# Design review: an antibody Fv against a phage protein

Target, a phage protein: MRDKRIHSELLYDIIGKHIQEEENITPYIEAIYVDMMNIIVVEYTFYNENGTRMLGQYPIGEVI

Starting Fv: VH: QVQLQESGAGLVKPSETLSLTCGVAGGSSTRAYRSWIRQPPGKGLEWIGEIVHDELTKYNPSLKSRVTISVDTSKSQFSLKLSSVTAADTAVYYCARRPIVSHSEDDGTYWGQGTLVTVSS VL: DIQMTQSPSILSASVGDRVTITCRASQSVRSFLAWYQQKPGKAPTLVIYDATNLASGVPSRFSGTESGTEFTLTISSLQPDDFATYYCQQQYNYPRTFGQGTKLEIK

Structure prediction before any mutation:
């Protein structure tokens, strides 16, 4: 009952392209969820220039 | 590379508002968490709160909504206000910045030098 | 709140020693953990980001590991400049929380 997940292939594609353009990485979207403080958070992974798999959080808004 | 510097009054009277500003140089155009942290003399670190992308704020519940963090993007600055201070709020106050996406060119949290704020009559 | 428990609180060691400092989270923080070094009268400085990645300009004798909710900072051959207090911080959930610190002292 903690975080509410949002699943949408279209939204994953749009957000993935946004993060790629803004941050110059190639992200794989793992999840989109609303955290316990009502922040909409994208969890993603990408491979850095050394081939290491990185995990990130990308806040994109809040629930009002 | 990214450089932060706190400024503000070092002495604040009880019941008044502590007010600090953090100037940010370098790397300031990237999306980031902009945070305030404090350290009472001889003690550990306490996260006060942060603002994300100039708009989304989160505060430590322990401070009972006495905290306001804001950004002035035109001056590359962000600020802390802590109302109704007591002696328990005496600490070194740090500002800090962390990128939303960590990578080799912008890896993690970088701190200002810190400023001591003493709450005393 | 996610509690971060560091051990030991104080560590005495000699130049050249291999030292390990541990930080345990009360629940999962994934890889969102940073290690900081703080010298007396100075601000903390970043050592490790995202649990295992060495920050820019940090000597390669520093390394970080992650296993479940347990995180380590290792200094492979201690140098005089490494005597300081070390803190971990979880950056996964709100509020952000720090470990209580480990003071690394000269023996």

The site centered on the target strand from Met54 to Glu62, with Glu23, Met37, Ile39, Glu43 and Phe46 around it. Binder residues carry H: (heavy chain) or L: (light chain), target residues have no prefix, and numbering is sequential along each chain. All structures and binding effects here were computed, not measured. Each step edited the template, meaning the best design so far.

## 1. H:Lys58Ile

Modeling suggested that, upon H:Lys58Ile, the binder gained a great deal of affinity. The CDR-H2 lysine had lain against Met37 and Ile39 and hydrogen-bonded to the Met37 backbone. Isoleucine kept only Ile39, which L:Tyr94 now also reached. This nonpolar patch probably preferred a hydrophobic neighbor to a charged one. The variant became the template.

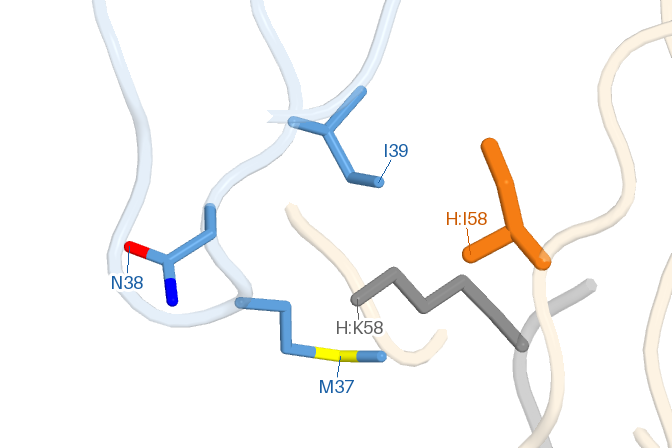
H:Lys58Ile beside Met37 and Ile39, with the old side chain gray, the new orange and target residues blue. Only one of the repeated predictions is pictured each time, with dashes for its possible hydrogen bonds; a bond that most other predictions lack is treated as absent in the text.

## 2. H:His53Met + L:Tyr94Asn

Against the template, the H:His53Met + L:Tyr94Asn variant was predicted to bind more weakly. Methionine touched Pro59 but lost histidine's Tyr58 contact and hydrogen bond to the Pro59 backbone. In CDR-L3, asparagine bonded to Asp35 and kept Met37 but no longer reached Ile39 or Pro59. Reduced hydrophobic coverage may have mattered, though neither edit was tested alone. Both were dropped.

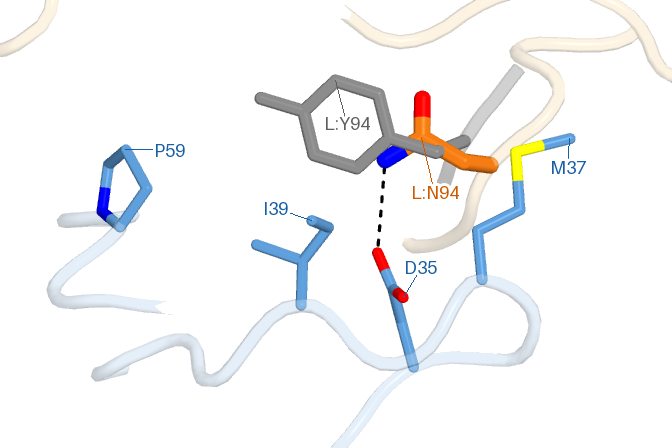
L:Tyr94Asn with Asp35, Met37, Ile39 and Pro59.

## 3. H:Arg31Glu + H:Val101Leu

If H:Arg31Glu + H:Val101Leu was introduced, binding was expected to weaken. The CDR-H1 arginine had rested on Glu22, where glutamate now brought two negative charges together. In CDR-H3, leucine kept Glu23 but exchanged Ile25 and Phe46 for Tyr44. Repulsion, a poorer fit or both could have been responsible, and the template stood.

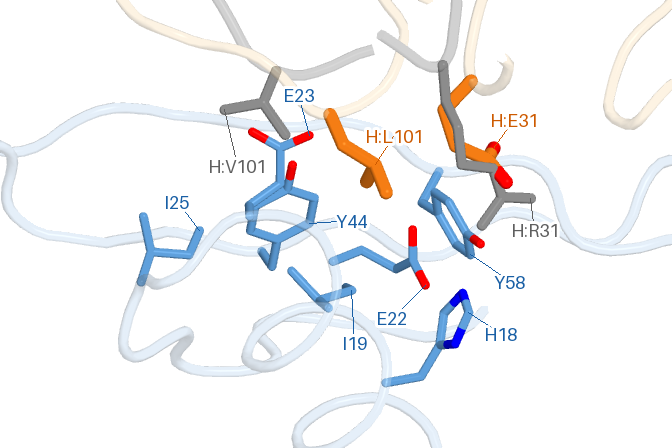
H:Arg31Glu + H:Val101Leu near Glu22, Glu23, Ile25 and Tyr44.

## 4. H:Tyr33Met + H:Ser102Lys

H:Tyr33Met + H:Ser102Lys probably left the binder holding the target more tightly, according to the modeling. Methionine preserved the Pro59 contact while giving up tyrosine's hydrogen bond to the Gln57 backbone. Serine had only grazed Phe46, whereas the longer lysine lay along Met54 and bonded to the Leu55 backbone. Hydrogen bonds also appeared from H:Arg98 to Gln57 and from the H:Ile100 backbone to Tyr44. Lysine's reach may have helped, but the gain belonged to the pair, and both were carried forward.

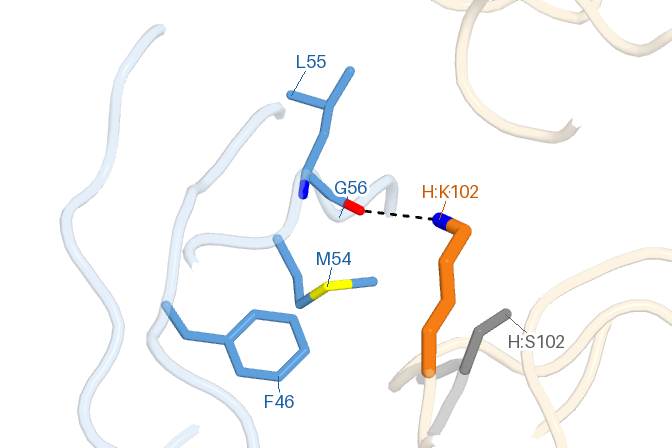
H:Ser102Lys with Phe46, Met54 and Leu55.

## 5. L:Phe32Tyr + L:Tyr92Met

What L:Phe32Tyr + L:Tyr92Met did to predicted binding was reduce it. The new CDR-L1 hydroxyl added a hydrogen bond to Glu43. In CDR-L3, methionine held on to target Tyr33 but lost tyrosine's bonds to Asp3 and Arg5, a loss that plausibly outweighed the addition. Neither edit was kept.

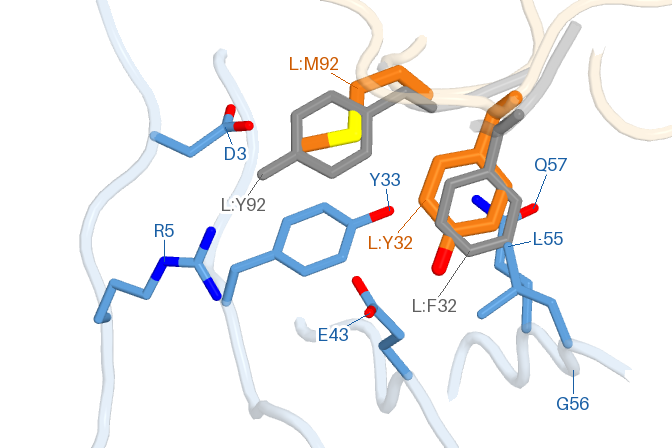
L:Phe32Tyr + L:Tyr92Met with Asp3, Arg5, Tyr33 and Glu43.

## 6. H:Arg98Tyr + L:Tyr92Phe

Modeling suggested that, upon H:Arg98Tyr + L:Tyr92Phe, the binder lost affinity. The CDR-H3 arginine's bond to Gln57 disappeared, and tyrosine found no lasting partner. Phenylalanine stayed against Tyr33 but, lacking a hydroxyl, could not bond to Asp3 or Arg5. Either polar loss could have explained the result, and the pair was set aside.

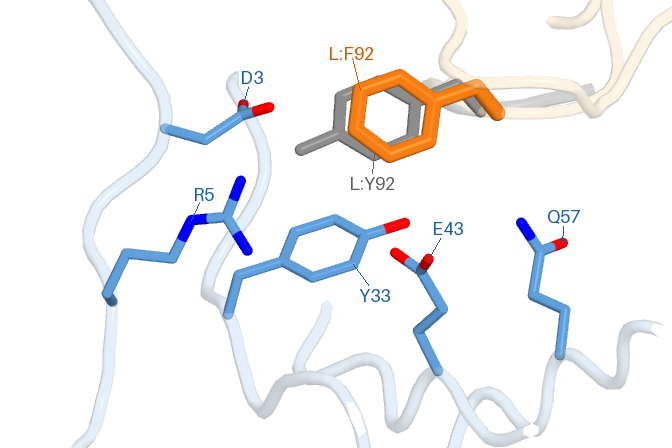
L:Tyr92Phe with Asp3, Arg5 and Tyr33.

## 7. L:Tyr92Asn

Compared with the template, L:Tyr92Asn was computed to bind more weakly and was discarded. Asparagine retained only the backbone hydrogen bond to Tyr33, losing the ring's packing and the bonds to Asp3 and Arg5. Polarity alone seemed insufficient: the position apparently needed a hydroxyl held out on a long, flat side chain.

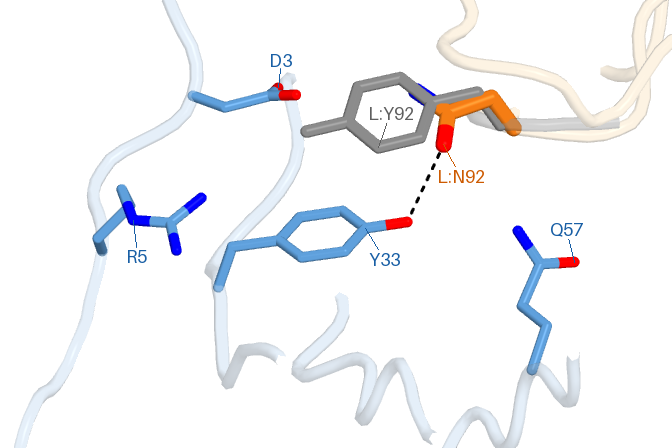
L:Tyr92Asn with Asp3, Arg5 and Tyr33.

## 8. L:Arg30Ala + L:Asp50Asn

With L:Arg30Ala + L:Asp50Asn introduced, binding was predicted to weaken sharply. Alanine removed the CDR-L1 salt bridge to Glu43. In CDR-L2, asparagine bonded to the Leu55 backbone, while H:Lys102 lost its own bond there and H:Arg98 released Gln57. The missing salt bridge likely contributed, but the two edits' effects could not be separated. Both were rejected.

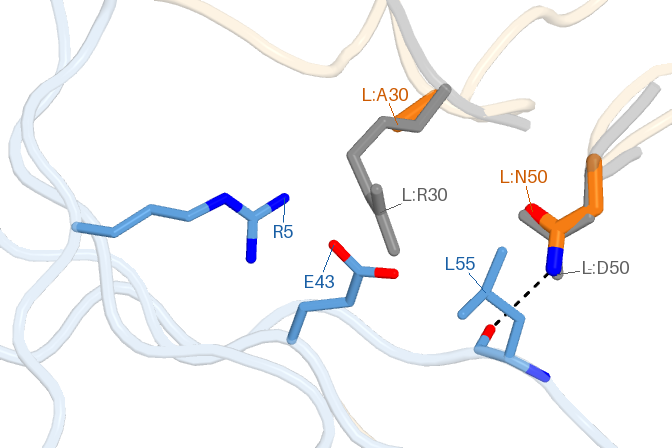
L:Arg30Ala + L:Asp50Asn with Arg5, Glu43 and Leu55.

## 9. H:Arg98Leu

By prediction, H:Arg98Leu probably left the binder less tightly bound. Leucine could not replace the hydrogen bond to Gln57, and H:Lys102 came away from Met54 and Leu55. New contacts from H:His53 and H:His103 apparently did not compensate. The arginine, which may also have helped position CDR-H3, stayed.

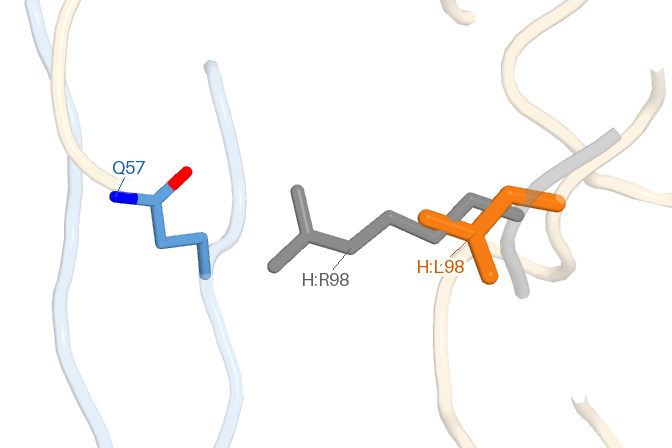
H:Arg98Leu beside Gln57.

## 10. H:His103Lys + L:Gln91Leu

What H:His103Lys + L:Gln91Leu did to computed binding was essentially nothing. Histidine had only brushed Glu49, and lysine made no stable contact. L:Gln91 bonded to Gln57 through its backbone, as leucine also did, which probably explained the tolerance. The template was unchanged.

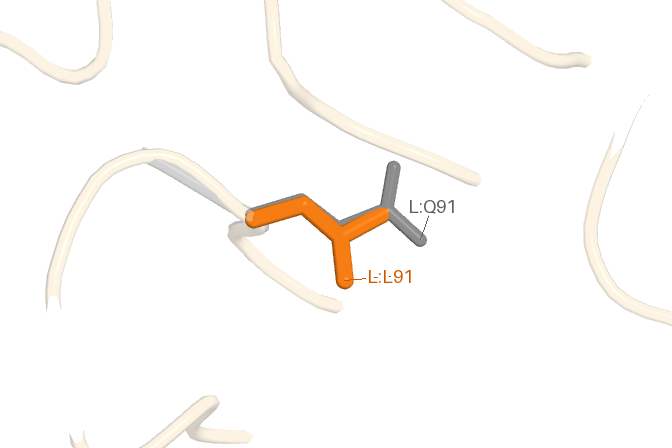
L:Gln91Leu, with no target residue near enough to draw.

## 11. H:Leu56Phe

Modeling suggested that, upon H:Leu56Phe, the binder roughly retained its affinity. The CDR-H2 leucine had covered Pro59 and Gly61, and the ring extended that to Ile39, Ile60 and Glu62. The contacts did not explain why broader coverage brought no gain. Leucine remained.

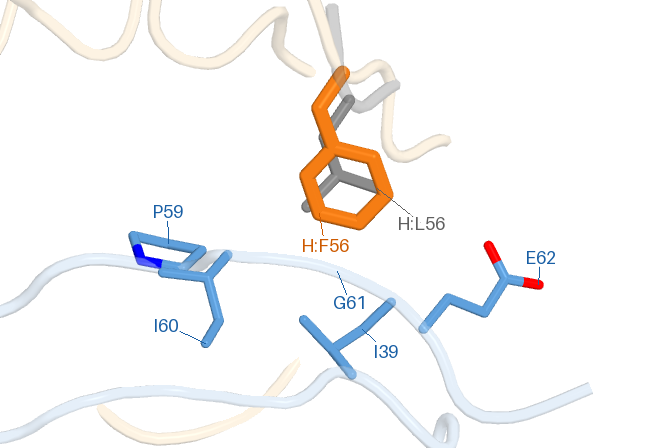
H:Leu56Phe with Ile39 and Pro59 through Glu62.

## 12. H:Val52Ala

The H:Val52Ala variant and the template were predicted to bind about equally. Valine had sat against Pro59, which alanine scarcely reached. H:Leu56 and L:Tyr94 also left Pro59, while H:His53 picked up Tyr58. Packing here seemed forgiving, but the edit was not adopted.

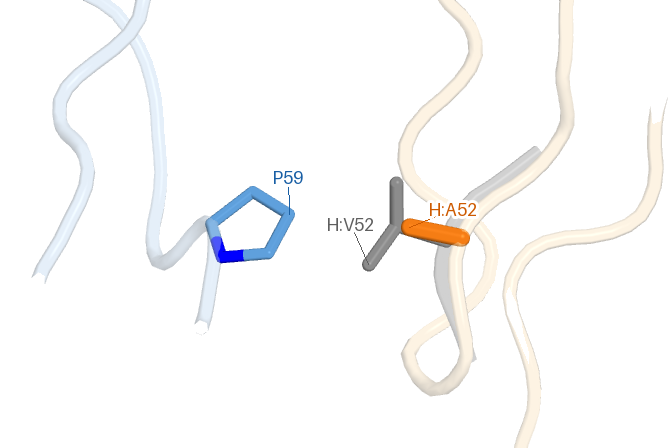
H:Val52Ala beside Pro59.

## 13. L:Tyr94Pro + L:Arg96Ala

If L:Tyr94Pro + L:Arg96Ala was introduced, binding was expected to fall steeply. Proline, which has no amide hydrogen, lost the backbone bond to Asp35. It still touched Asp35 and Met37 but not Ile39 or Pro59. Alanine removed a hydrogen bond to Gln57. CDR-L3 thus appeared to lose two anchors together, and neither edit was kept.

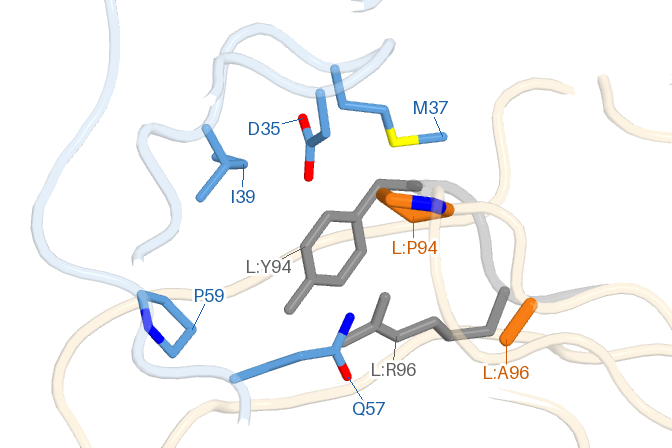
L:Tyr94Pro + L:Arg96Ala with Asp35, Met37, Ile39, Gln57 and Pro59.

## 14. H:Ile58Phe

H:Ile58Phe probably left binding about as tight as before, as modeled. Phenylalanine kept Ile39 and added Pro59, while H:Leu56 lost Pro59 and Gly61. This fitted a preference for hydrophobic character over any particular shape. Isoleucine stayed in the template.

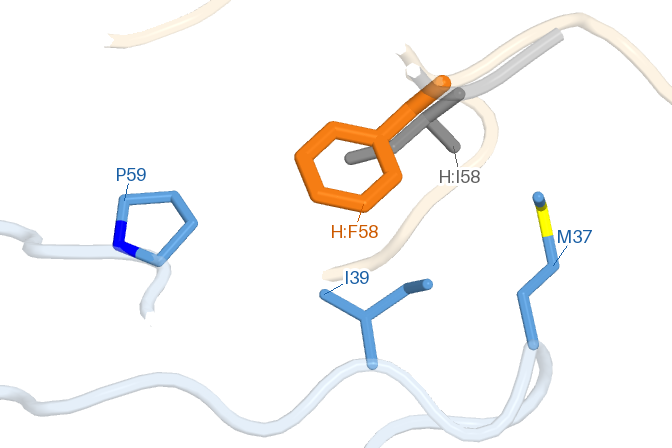
H:Ile58Phe with Met37, Ile39 and Pro59.

## 15. H:Ser29Asp

H:Ser29Asp did essentially nothing to predicted binding. The CDR-H1 serine had only skimmed Glu23, and aspartate made no persistent contact, presumably lying too far out for its charge to matter. It was not retained.

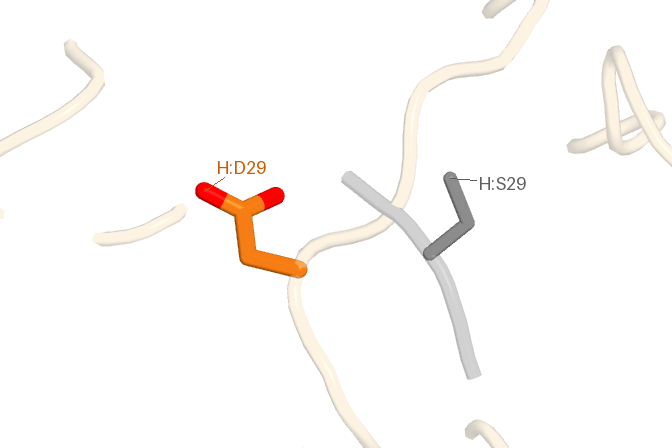
H:Ser29Asp, with the old binder overlaid on the new pose and no target residue near enough to draw.

## 16. L:Arg30Trp

Modeling suggested that, upon L:Arg30Trp, the binder lost affinity. Tryptophan gave up the Glu43 salt bridge and made only glancing contact with Arg5. As alanine had hinted in step 8, pairing with Glu43 seemed worth the cost of a positive charge near Arg5. The arginine stayed.

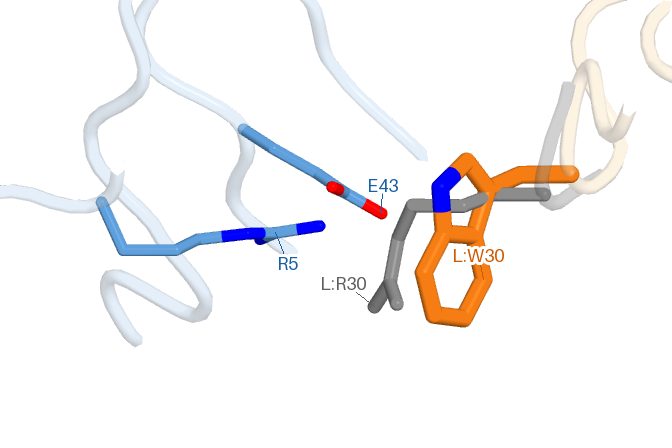
L:Arg30Trp with Arg5 and Glu43.

## The final design and what the target favored

The best design was the step 4 template, carrying H:Tyr33Met + H:Lys58Ile + H:Ser102Lys. It was predicted to bind far better than the start, with a confidently modeled interface.

Final Fv: VH: QVQLQESGAGLVKPSETLSLTCGVAGGSSTRAMRSWIRQPPGKGLEWIGEIVHDELTIYNPSLKSRVTISVDTSKSQFSLKLSSVTAADTAVYYCARRPIVKHSEDDGTYWGQGTLVTVSS VL: DIQMTQSPSILSASVGDRVTITCRASQSVRSFLAWYQQKPGKAPTLVIYDATNLASGVPSRFSGTESGTEFTLTISSLQPDDFATYYCQQQYNYPRTFGQGTKLEIK

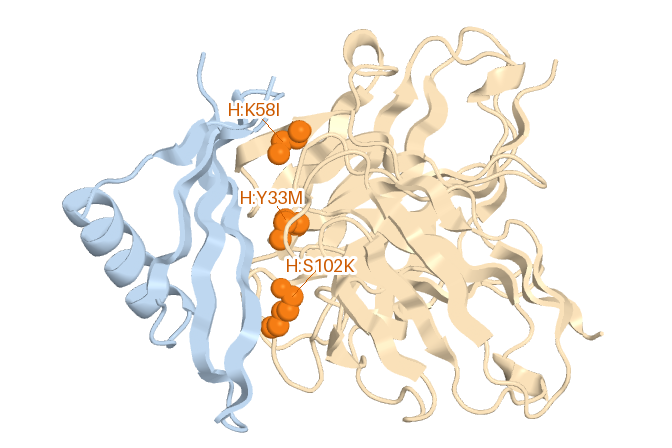
The final complex, with the target pale blue, the binder pale orange and side chains changed from the start as orange spheres.

The predictions favored a hydrophobic side chain, isoleucine or phenylalanine, at H:58 against Ile39, and they favored H:Met33 and H:Lys102 as a pair. Single edits supported three long polar side chains: L:Arg30 for Glu43, L:Tyr92 for Asp3 and Arg5, and H:Arg98 for Gln57. Paired edits suggested, less directly, keeping L:Tyr94 across the hydrophobic patch, L:Arg96 on Gln57, H:Arg31 by Glu22 and Glu23, and H:Val101 against Ile25 and Phe46.

The substitutions tried at H:29, H:52, H:56, H:103 and L:91 made little computed difference, even where they added bulk. The predictions argued against lysine at H:58, against trading the polar anchors for shorter or nonpolar residues and, more tentatively, against an acid at H:31 or proline at L:94.